User: My target is a BlaI/MecI/CopY family transcriptional regulator from Alphaproteobacteria: MTPLPNPPELILLKALWAHGDMPVRRLHDVCASDLGWSFSSTRKTIDRMADKGFVSVHKGSGPAKVSARVSKTTTLARMARAFFGQVLEVDGPLPATAFSGSRLLSDEELDELEGLLDLRDH
My starting nanobody, numbered sequentially: QVQLQESGGGLVQAGGSLRLSCAASGRTDSSTPMGWFRQAPGKEREFVATVPSLLDITVYADFVKGRFTLSRDNAKNMVYLQMNSLKPEDTAVYYCGAFVFDSSSSSNVYYPYWGQGTQVTVSS

Here is the predicted structure of the unmutated complex.
Amino acid sequence: MTPLPNPPELILLKALWAHGDMPVRRLHDVCASDLGWSFSSTRKTIDRMADKGFVSVHKGSGPAKVSARVSKTTTLARMARAFFGQVLEVDGPLPATAFSGSRLLSDEELDELEGLLDLRDH
Amino acid sequence: QVQLQESGGGLVQAGGSLRLSCAASGRTDSSTPMGWFRQAPGKEREFVATVPSLLDITVYADFVKGRFTLSRDNAKNMVYLQMNSLKPEDTAVYYCGAFVFDSSSSSNVYYPYWGQGTQVTVSS
Repeated sequence: MTPLPNPPELILLKALWAHGDMPVRRLHDVCASDLGWSFSSTRKTIDRMADKGFVSVHKGSGPAKVSARVSKTTTLARMARAFFGQVLEVDGPLPATAFSGSRLLSDEELDELEGLLDLRDH
Repeated sequence: QVQLQESGGGLVQAGGSLRLSCAASGRTDSSTPMGWFRQAPGKEREFVATVPSLLDITVYADFVKGRFTLSRDNAKNMVYLQMNSLKPEDTAVYYCGAFVFDSSSSSNVYYPYWGQGTQVTVSS
């Protein structure tokens, strides 16, 4: 079973989803105020995220670059499903109104997320 | 470790309003999902409203029907529940919950922390 990202890992993924692939140093600099930790801590976290399959680290002729390996909508759907299943004990589709206030997602992404959260096989 | 302090409960007539507040402290931050649950005598605790924080969505139970509004002040680590058009069936102890994600590599689990609860009584 693929693990879910923890809060620092999600912060790093959100930066990659918003800005695209980037060098490790730049990813740290973008996230530094939200993370509140050193570059070395960010690098170690990225290495663990690579082991978990959340990112790829590409070591070419230039600085190492980081790419997200998991999609925004699929990851958010998995996190929502885990939260609602554990906390609200809901195994079926979430109410459509649950997503109407999000500022993280476009209308197209909201539609995709809503479809992904329909976990019942019909 | 998380501490939760609820306030704002009380006695109100049907059709009235109350605003519940929950202050969180300890190992919580703006990424920690928080919400409101309630338990009436002889019934199981039921979900009212929650913010799964990093998803930036708010979920309400069906019985709310637009009468309650959850809001969050991340700077103060506060969650509020504005309850309008209250009905006698809303009478219950209201609990604030915080759901801390286990960062262990072996599990994807939220551990719940609860406040002591605040009594809401709606008279007819």
How does it sit?

Model: CDR2 and CDR3 gather around the target's helical Phe83 and Val87, while framework Phe37 and Phe47 cover target Leu88. CDR2 also reaches target Leu10 and Leu104, and CDR3 lies along the target's N-terminal loop. All structures and binding effects here are computed from modelled interfaces, not measured. Each design is compared with the template, the best so far.

User: Does the binder hold on more tightly with glutamate in place of Ser53 and glycine in place of Phe99?

Model: Seemingly not; its predicted grip loosens, and its placement is uncertain. Ser53 has no stable contact, but Phe99 rests on target Phe83 and Val87, so losing that ring may matter in this pose.

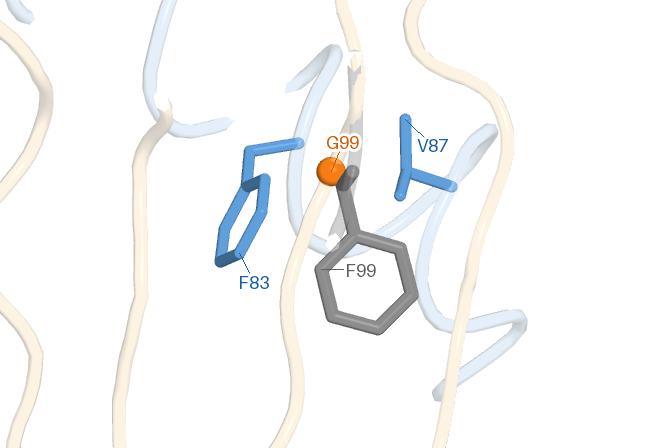
Glycine in place of Phe99 beside target Phe83 and Val87, with the old side chain gray, the new orange and target residues blue. Only one of the repeated predictions is pictured each time, with dashes for its possible hydrogen bonds; some don't hold up in repeat predictions, and the text doesn't count them.

User: Is it improved by lysine in place of Pro33, arginine in place of Leu54, histidine in place of Leu55 and isoleucine in place of Phe101?

Model: It appears not; predicted binding worsens, with no reliable pose. The first three positions cover target Phe83, Leu10 and Leu76, greasy surfaces that probably suit polar side chains poorly, though no single replacement can be blamed.

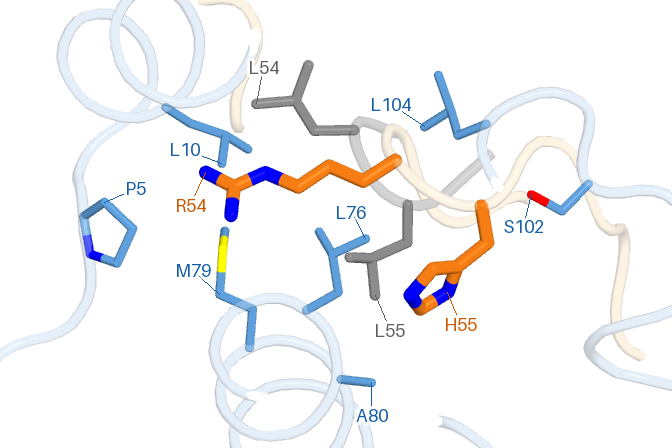
Arginine and histidine in place of Leu54 and Leu55, overlaid on the earlier pose near target Leu10 and Leu76.

User: Where does a design with isoleucine in place of Ser31 and phenylalanine in place of Leu54 stand?

Model: Ahead in predicted binding, so it becomes the template. Ile31 keeps the contact with target Pro7. Phe54 trades target Leu10 and a backbone hydrogen bond to Lys14 for Met79, Ala80 and Phe83. Either replacement could help by burying more nonpolar surface.

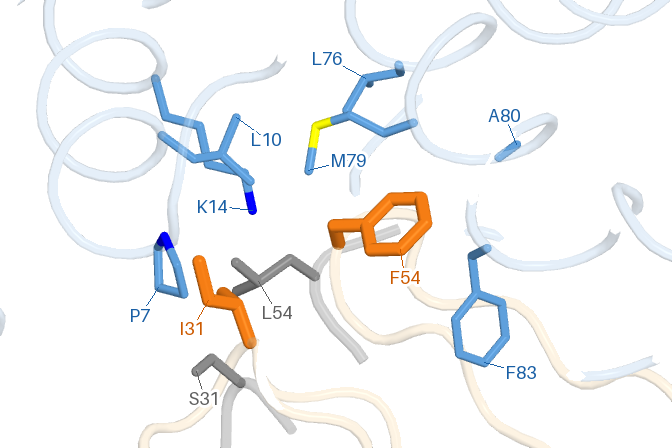
Phenylalanine in place of Leu54 and isoleucine in place of Ser31, with target Pro7, Met79 and Phe83.

User: Would leucine in place of Phe54 and serine in place of Asp56 leave binding unaffected?

Model: No, predicted binding drops sharply, and the pose becomes doubtful. The template's Phe54 covers target Met79, Ala80 and Phe83, while Asp56 hydrogen-bonds to target Arg103's backbone. Shrinking both may leave CDR2 poorly anchored.

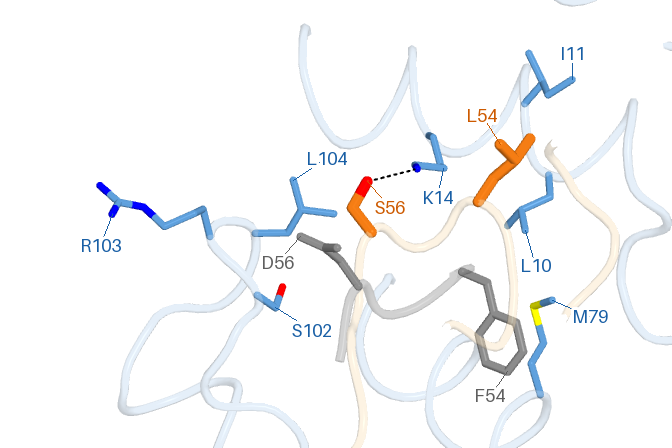
Leucine in place of Phe54 and serine in place of Asp56, with target Met79, Arg103 and Leu104.

User: Is the grip tighter with threonine in place of Ile31 and tyrosine in place of Asn108?

Model: Seemingly not; the predicted grip stays similar, and the template stands. Thr31 only grazes target Pro7. Tyr108 loses a backbone bond to target Gln86 but preserves the contacts with Pro3 and Leu4, which may explain the tolerance.

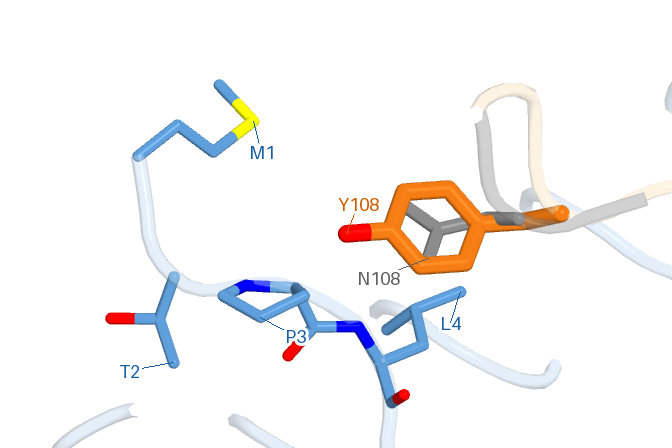
Tyrosine in place of Asn108 beside target Pro3 and Leu4.

User: Do asparagine in place of Leu55 and tryptophan in place of Asp56 improve it?

Model: It appears not; computed binding worsens, and no dependable pose emerges. Asparagine is a polar substitute against target Leu76, and bulky tryptophan cannot accept aspartate's hydrogen bond from target Arg103. Either could be responsible.

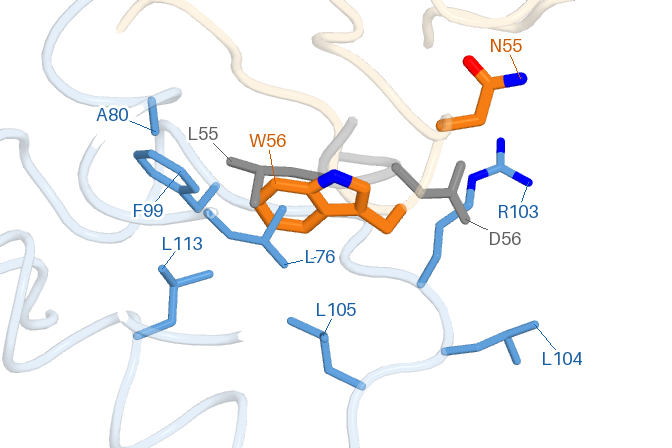
Asparagine in place of Leu55 and tryptophan in place of Asp56, near target Leu76, Arg103 and Leu104.

User: Where do histidine in place of Pro52 and glycine in place of Val109 put it?

Model: Ahead, by prediction, making this the template. His52 still meets target Phe83, and position 109 still just brushes Gln86, but the pose shifts. Binder Pro33 gains target Val87 and Phe47 gains Val90; Phe54 leaves Ala80 and Phe83 for Leu10, and Ile31 leaves Pro7. The benefit may come from this reseating.

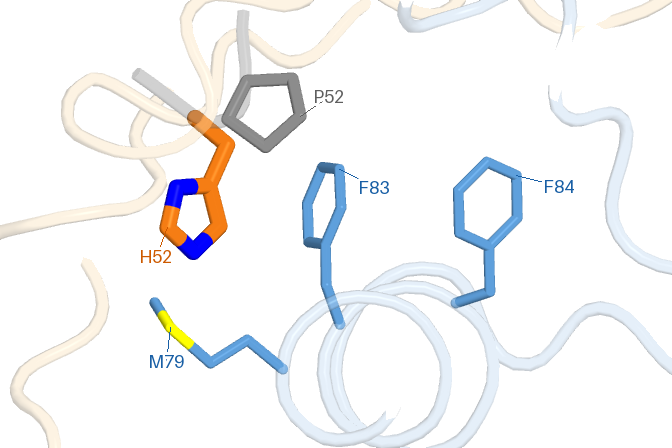
Histidine in place of Pro52 beside target Met79, Phe83 and Phe84.

User: Would binding be unaffected by leucine in place of Phe54 and aspartate in place of Ser103?

Model: No, predicted binding rises, and both carry forward. Leu54 settles against target Pro7, Leu10 and Ile11 and regains its backbone bond to Lys14. Asp103 hydrogen-bonds to target Asn6, which serine hardly reached, despite negative Glu9 nearby. Leucine's earlier showing with Ser56 suggests its value depends on pose and companions.

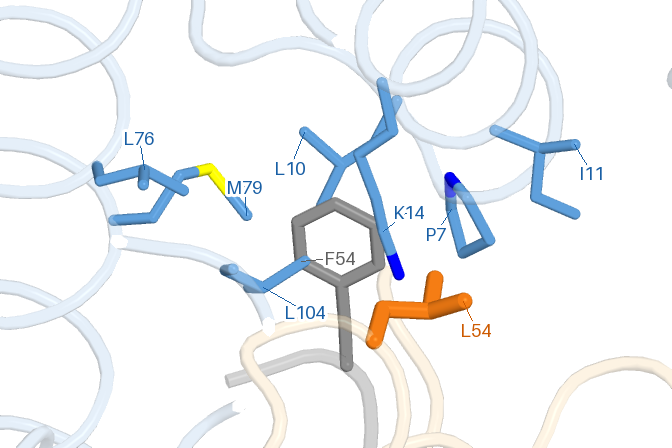
Leucine in place of Phe54 among target Pro7, Leu10, Ile11 and Lys14.

User: Does it hold more tightly with glutamate in place of Ser53 and serine in place of Asp56?

Model: Seemingly not; the modelled grip is similar, so neither is kept. Position 53 stays out of contact. Ser56 loses the bond to target Arg103 and only skims Ser102 and Leu104, so Asp56 seems dispensable here.

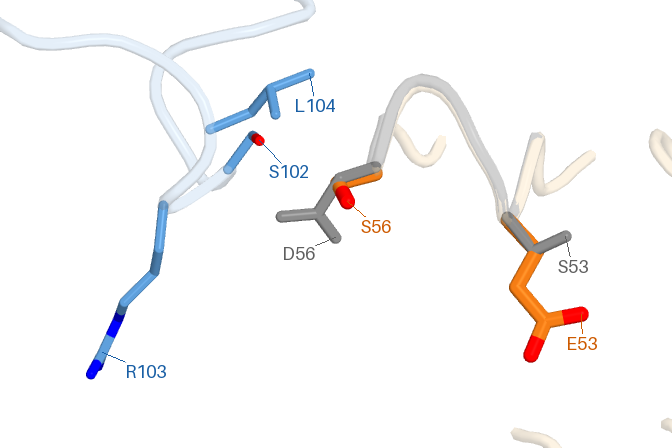
Glutamate in place of Ser53 and serine in place of Asp56, with target Ser102, Arg103 and Leu104.

User: Is it improved by tyrosine in place of Ile31, glutamate in place of Ser53, glycine in place of Phe99 and threonine in place of Tyr111?

Model: It appears so; predicted binding improves, and all four enter the template. Where Ile31 had no lasting contact, Tyr31 lies against target Ile11 and hydrogen-bonds to Asp34. Glu53 and Thr111 touch little or nothing. Gly99 largely releases target Val87, but binder Phe37 picks up Val87 and Leu88, and Arg45 forms a salt bridge with target Glu89. These gains may be why Gly99 is now tolerated.

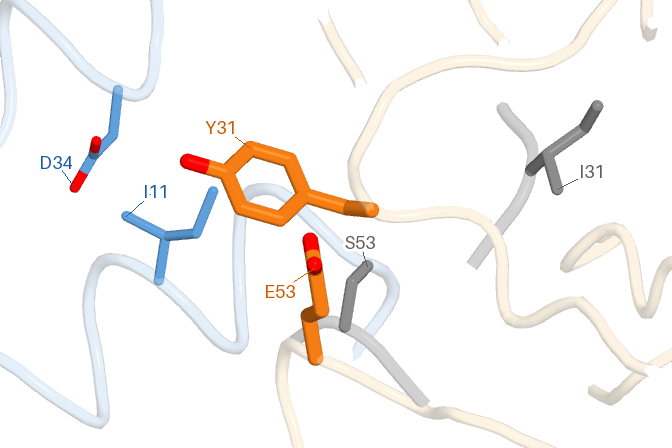
Tyrosine in place of Ile31 and glutamate in place of Ser53, with target Ile11 and Asp34 and the old binder overlaid on the new pose.

User: Where does it stand with leucine in place of Asp56 and leucine in place of Tyr110?

Model: Far behind the template in predicted binding. Leu56 forfeits hydrogen bonds to target Ser102 and Arg103. Leu110 keeps target Phe83 and Val87 but loses Met79 and Ala82, suggesting it cannot span the helix face as tyrosine does.

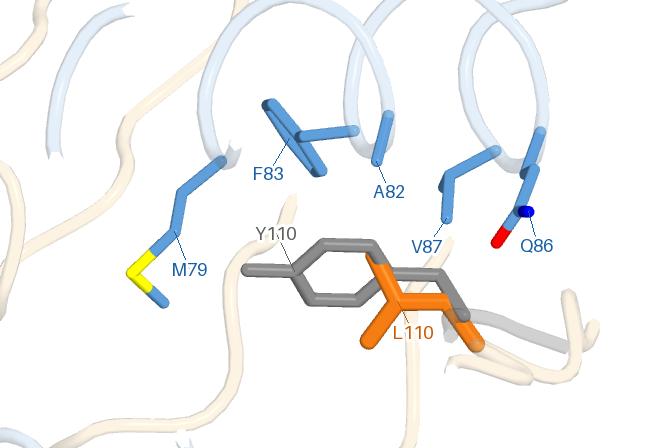
Leucine in place of Tyr110 against target Met79, Ala82, Phe83 and Val87.

User: Would aspartate in place of Asn108 and phenylalanine in place of Tyr110 leave binding unaffected?

Model: No, computed binding falls steeply. Both keep their predecessors' contacts, which therefore don't explain it, though binder Phe37 loses target Val87 and Asp103 loosens from Asn6. The added charge or missing hydroxyl may be costly.

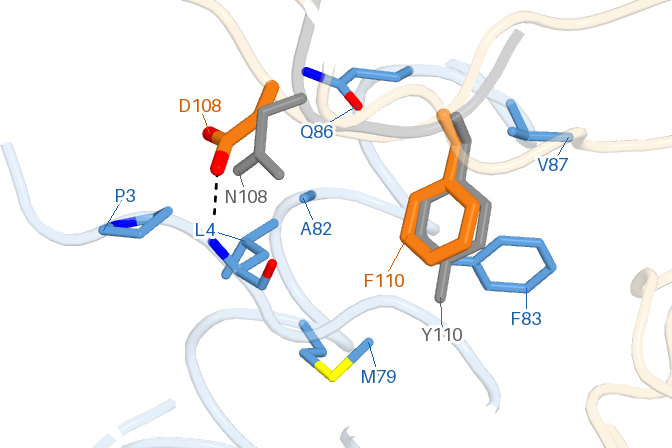
Aspartate in place of Asn108 and phenylalanine in place of Tyr110, with target Leu4, Met79 and Phe83.

User: Is the hold tighter with methionine in place of Asn108 and asparagine in place of Tyr110?

Model: Seemingly not; the predicted grip loosens greatly. Met108 loses the hydrogen bond to target Leu4's backbone. Small, polar Asn110 keeps target Gln86 and Val87 but abandons Met79, Ala82 and Phe83. Both CDR3 footholds probably suffer.

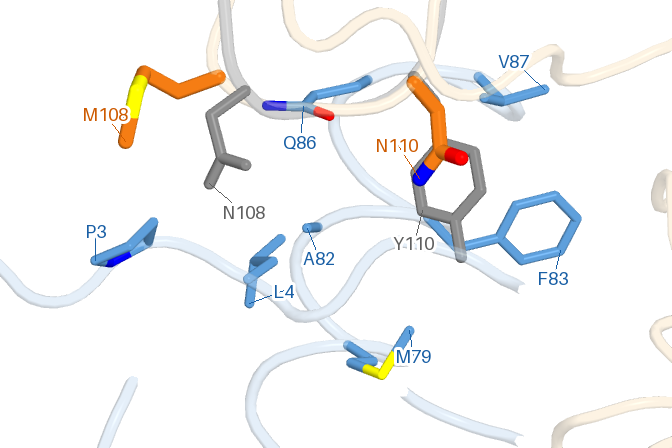
Methionine in place of Asn108 and asparagine in place of Tyr110, with target Leu4, Phe83 and Val87.

User: Do glutamate in place of Ile57 and serine in place of Asp103 improve the binder?

Model: It appears not; predicted binding is much worse. Ile57 nestles among target Phe83, Phe84, Ala98 and Phe99, whereas charged Glu57 retains only Phe99. Ser103 gives up the bond to target Asn6 and a salt bridge the template makes with Lys52. Both losses plausibly count.

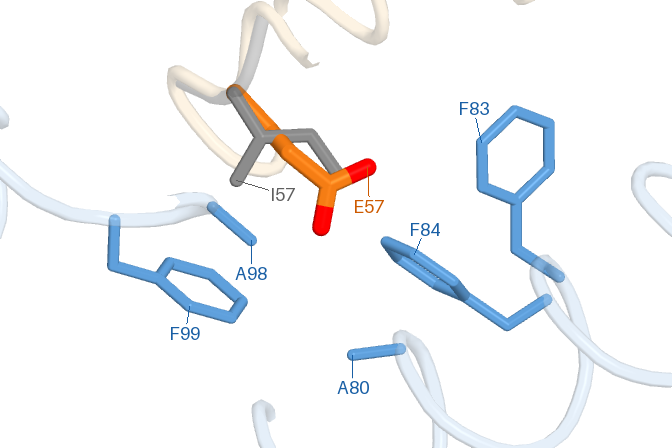
Glutamate in place of Ile57 near target Phe83, Phe84, Ala98 and Phe99.

User: Where do tryptophan in place of Tyr31, methionine in place of Leu54, leucine in place of Ile57 and phenylalanine in place of Tyr110 leave it?

Model: Behind the template, as modelled. Met54 preserves leucine's contacts, but Trp31 swaps the bond to target Asp34 for Pro7 and Pro8, Leu57 loses target Phe83 and Phe84, and Phe110 loses Met79. Even conservative replacements may add up to a poorer fit.

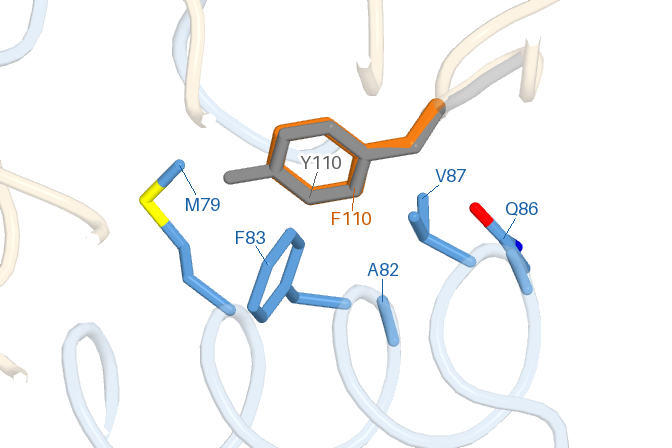
Phenylalanine in place of Tyr110 against target Met79, Ala82, Phe83 and Val87.

User: Would lysine in place of Leu55 and isoleucine in place of Phe101 leave binding unaffected?

Model: No, predicted binding drops heavily, with no trustworthy pose. Leu55 sits on target Met79 and Ala80, an unlikely home for a charge, and isoleucine may not match Phe101's coverage of target Leu4 through Pro7.

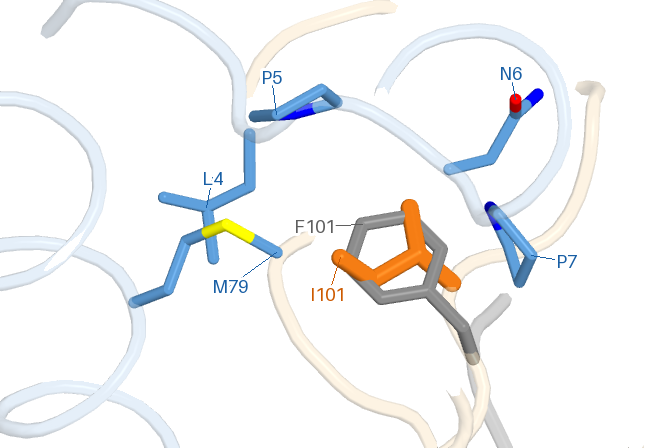
Isoleucine in place of Phe101 beside target Leu4, Pro5, Asn6 and Pro7.

User: Which design is best overall?

Model: The template with Tyr31, His52, Glu53, Gly99, Asp103, Gly109 and Thr111, and Leu54 restored. It has a confidently modelled interface and far better predicted binding than the start.
Its sequence: QVQLQESGGGLVQAGGSLRLSCAASGRTDSYTPMGWFRQAPGKEREFVATVHELLDITVYADFVKGRFTLSRDNAKNMVYLQMNSLKPEDTAVYYCGAGVFDDSSSSNGYTPYWGQGTQVTVSS

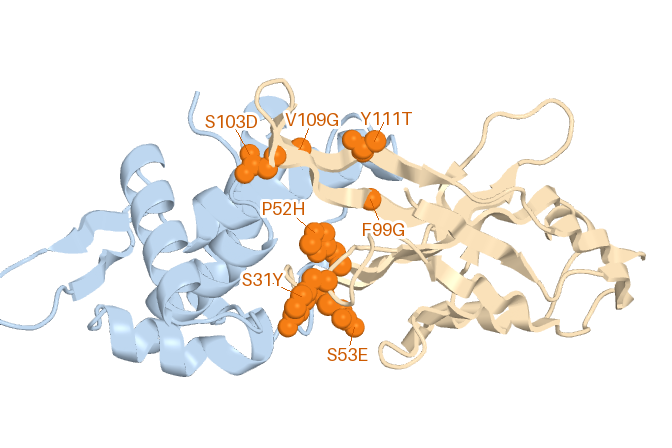
The final complex, target pale blue and binder pale orange, with side chains that differ from the start as orange spheres.

User: What does this target want from a binder?

Model: The predictions favor nonpolar cover for the target's Met79 to Leu88 stretch: Leu55, Ile57 and Tyr110, supported by His52 and framework Phe37 and Phe47. Near the target's N-terminus, they favor Leu54 and aromatic Phe101, with a hydrogen-bonding side chain such as asparagine at 108.

Around that core, they favor polar partners: binder Tyr31 for target Asp34, Arg45 for Glu89, Asp103 for Asn6 and Lys52, and Asp56 for the Ser102 loop, although serine there is tolerated in one template.

They disfavor designs with polar or charged residues at 55 or 57, bulky hydrophobics at 56, or replacements of Phe101 or Tyr110. Because replacements always come in groups, these preferences are inferences, and those at 54 and 99 appear to depend on the surrounding design.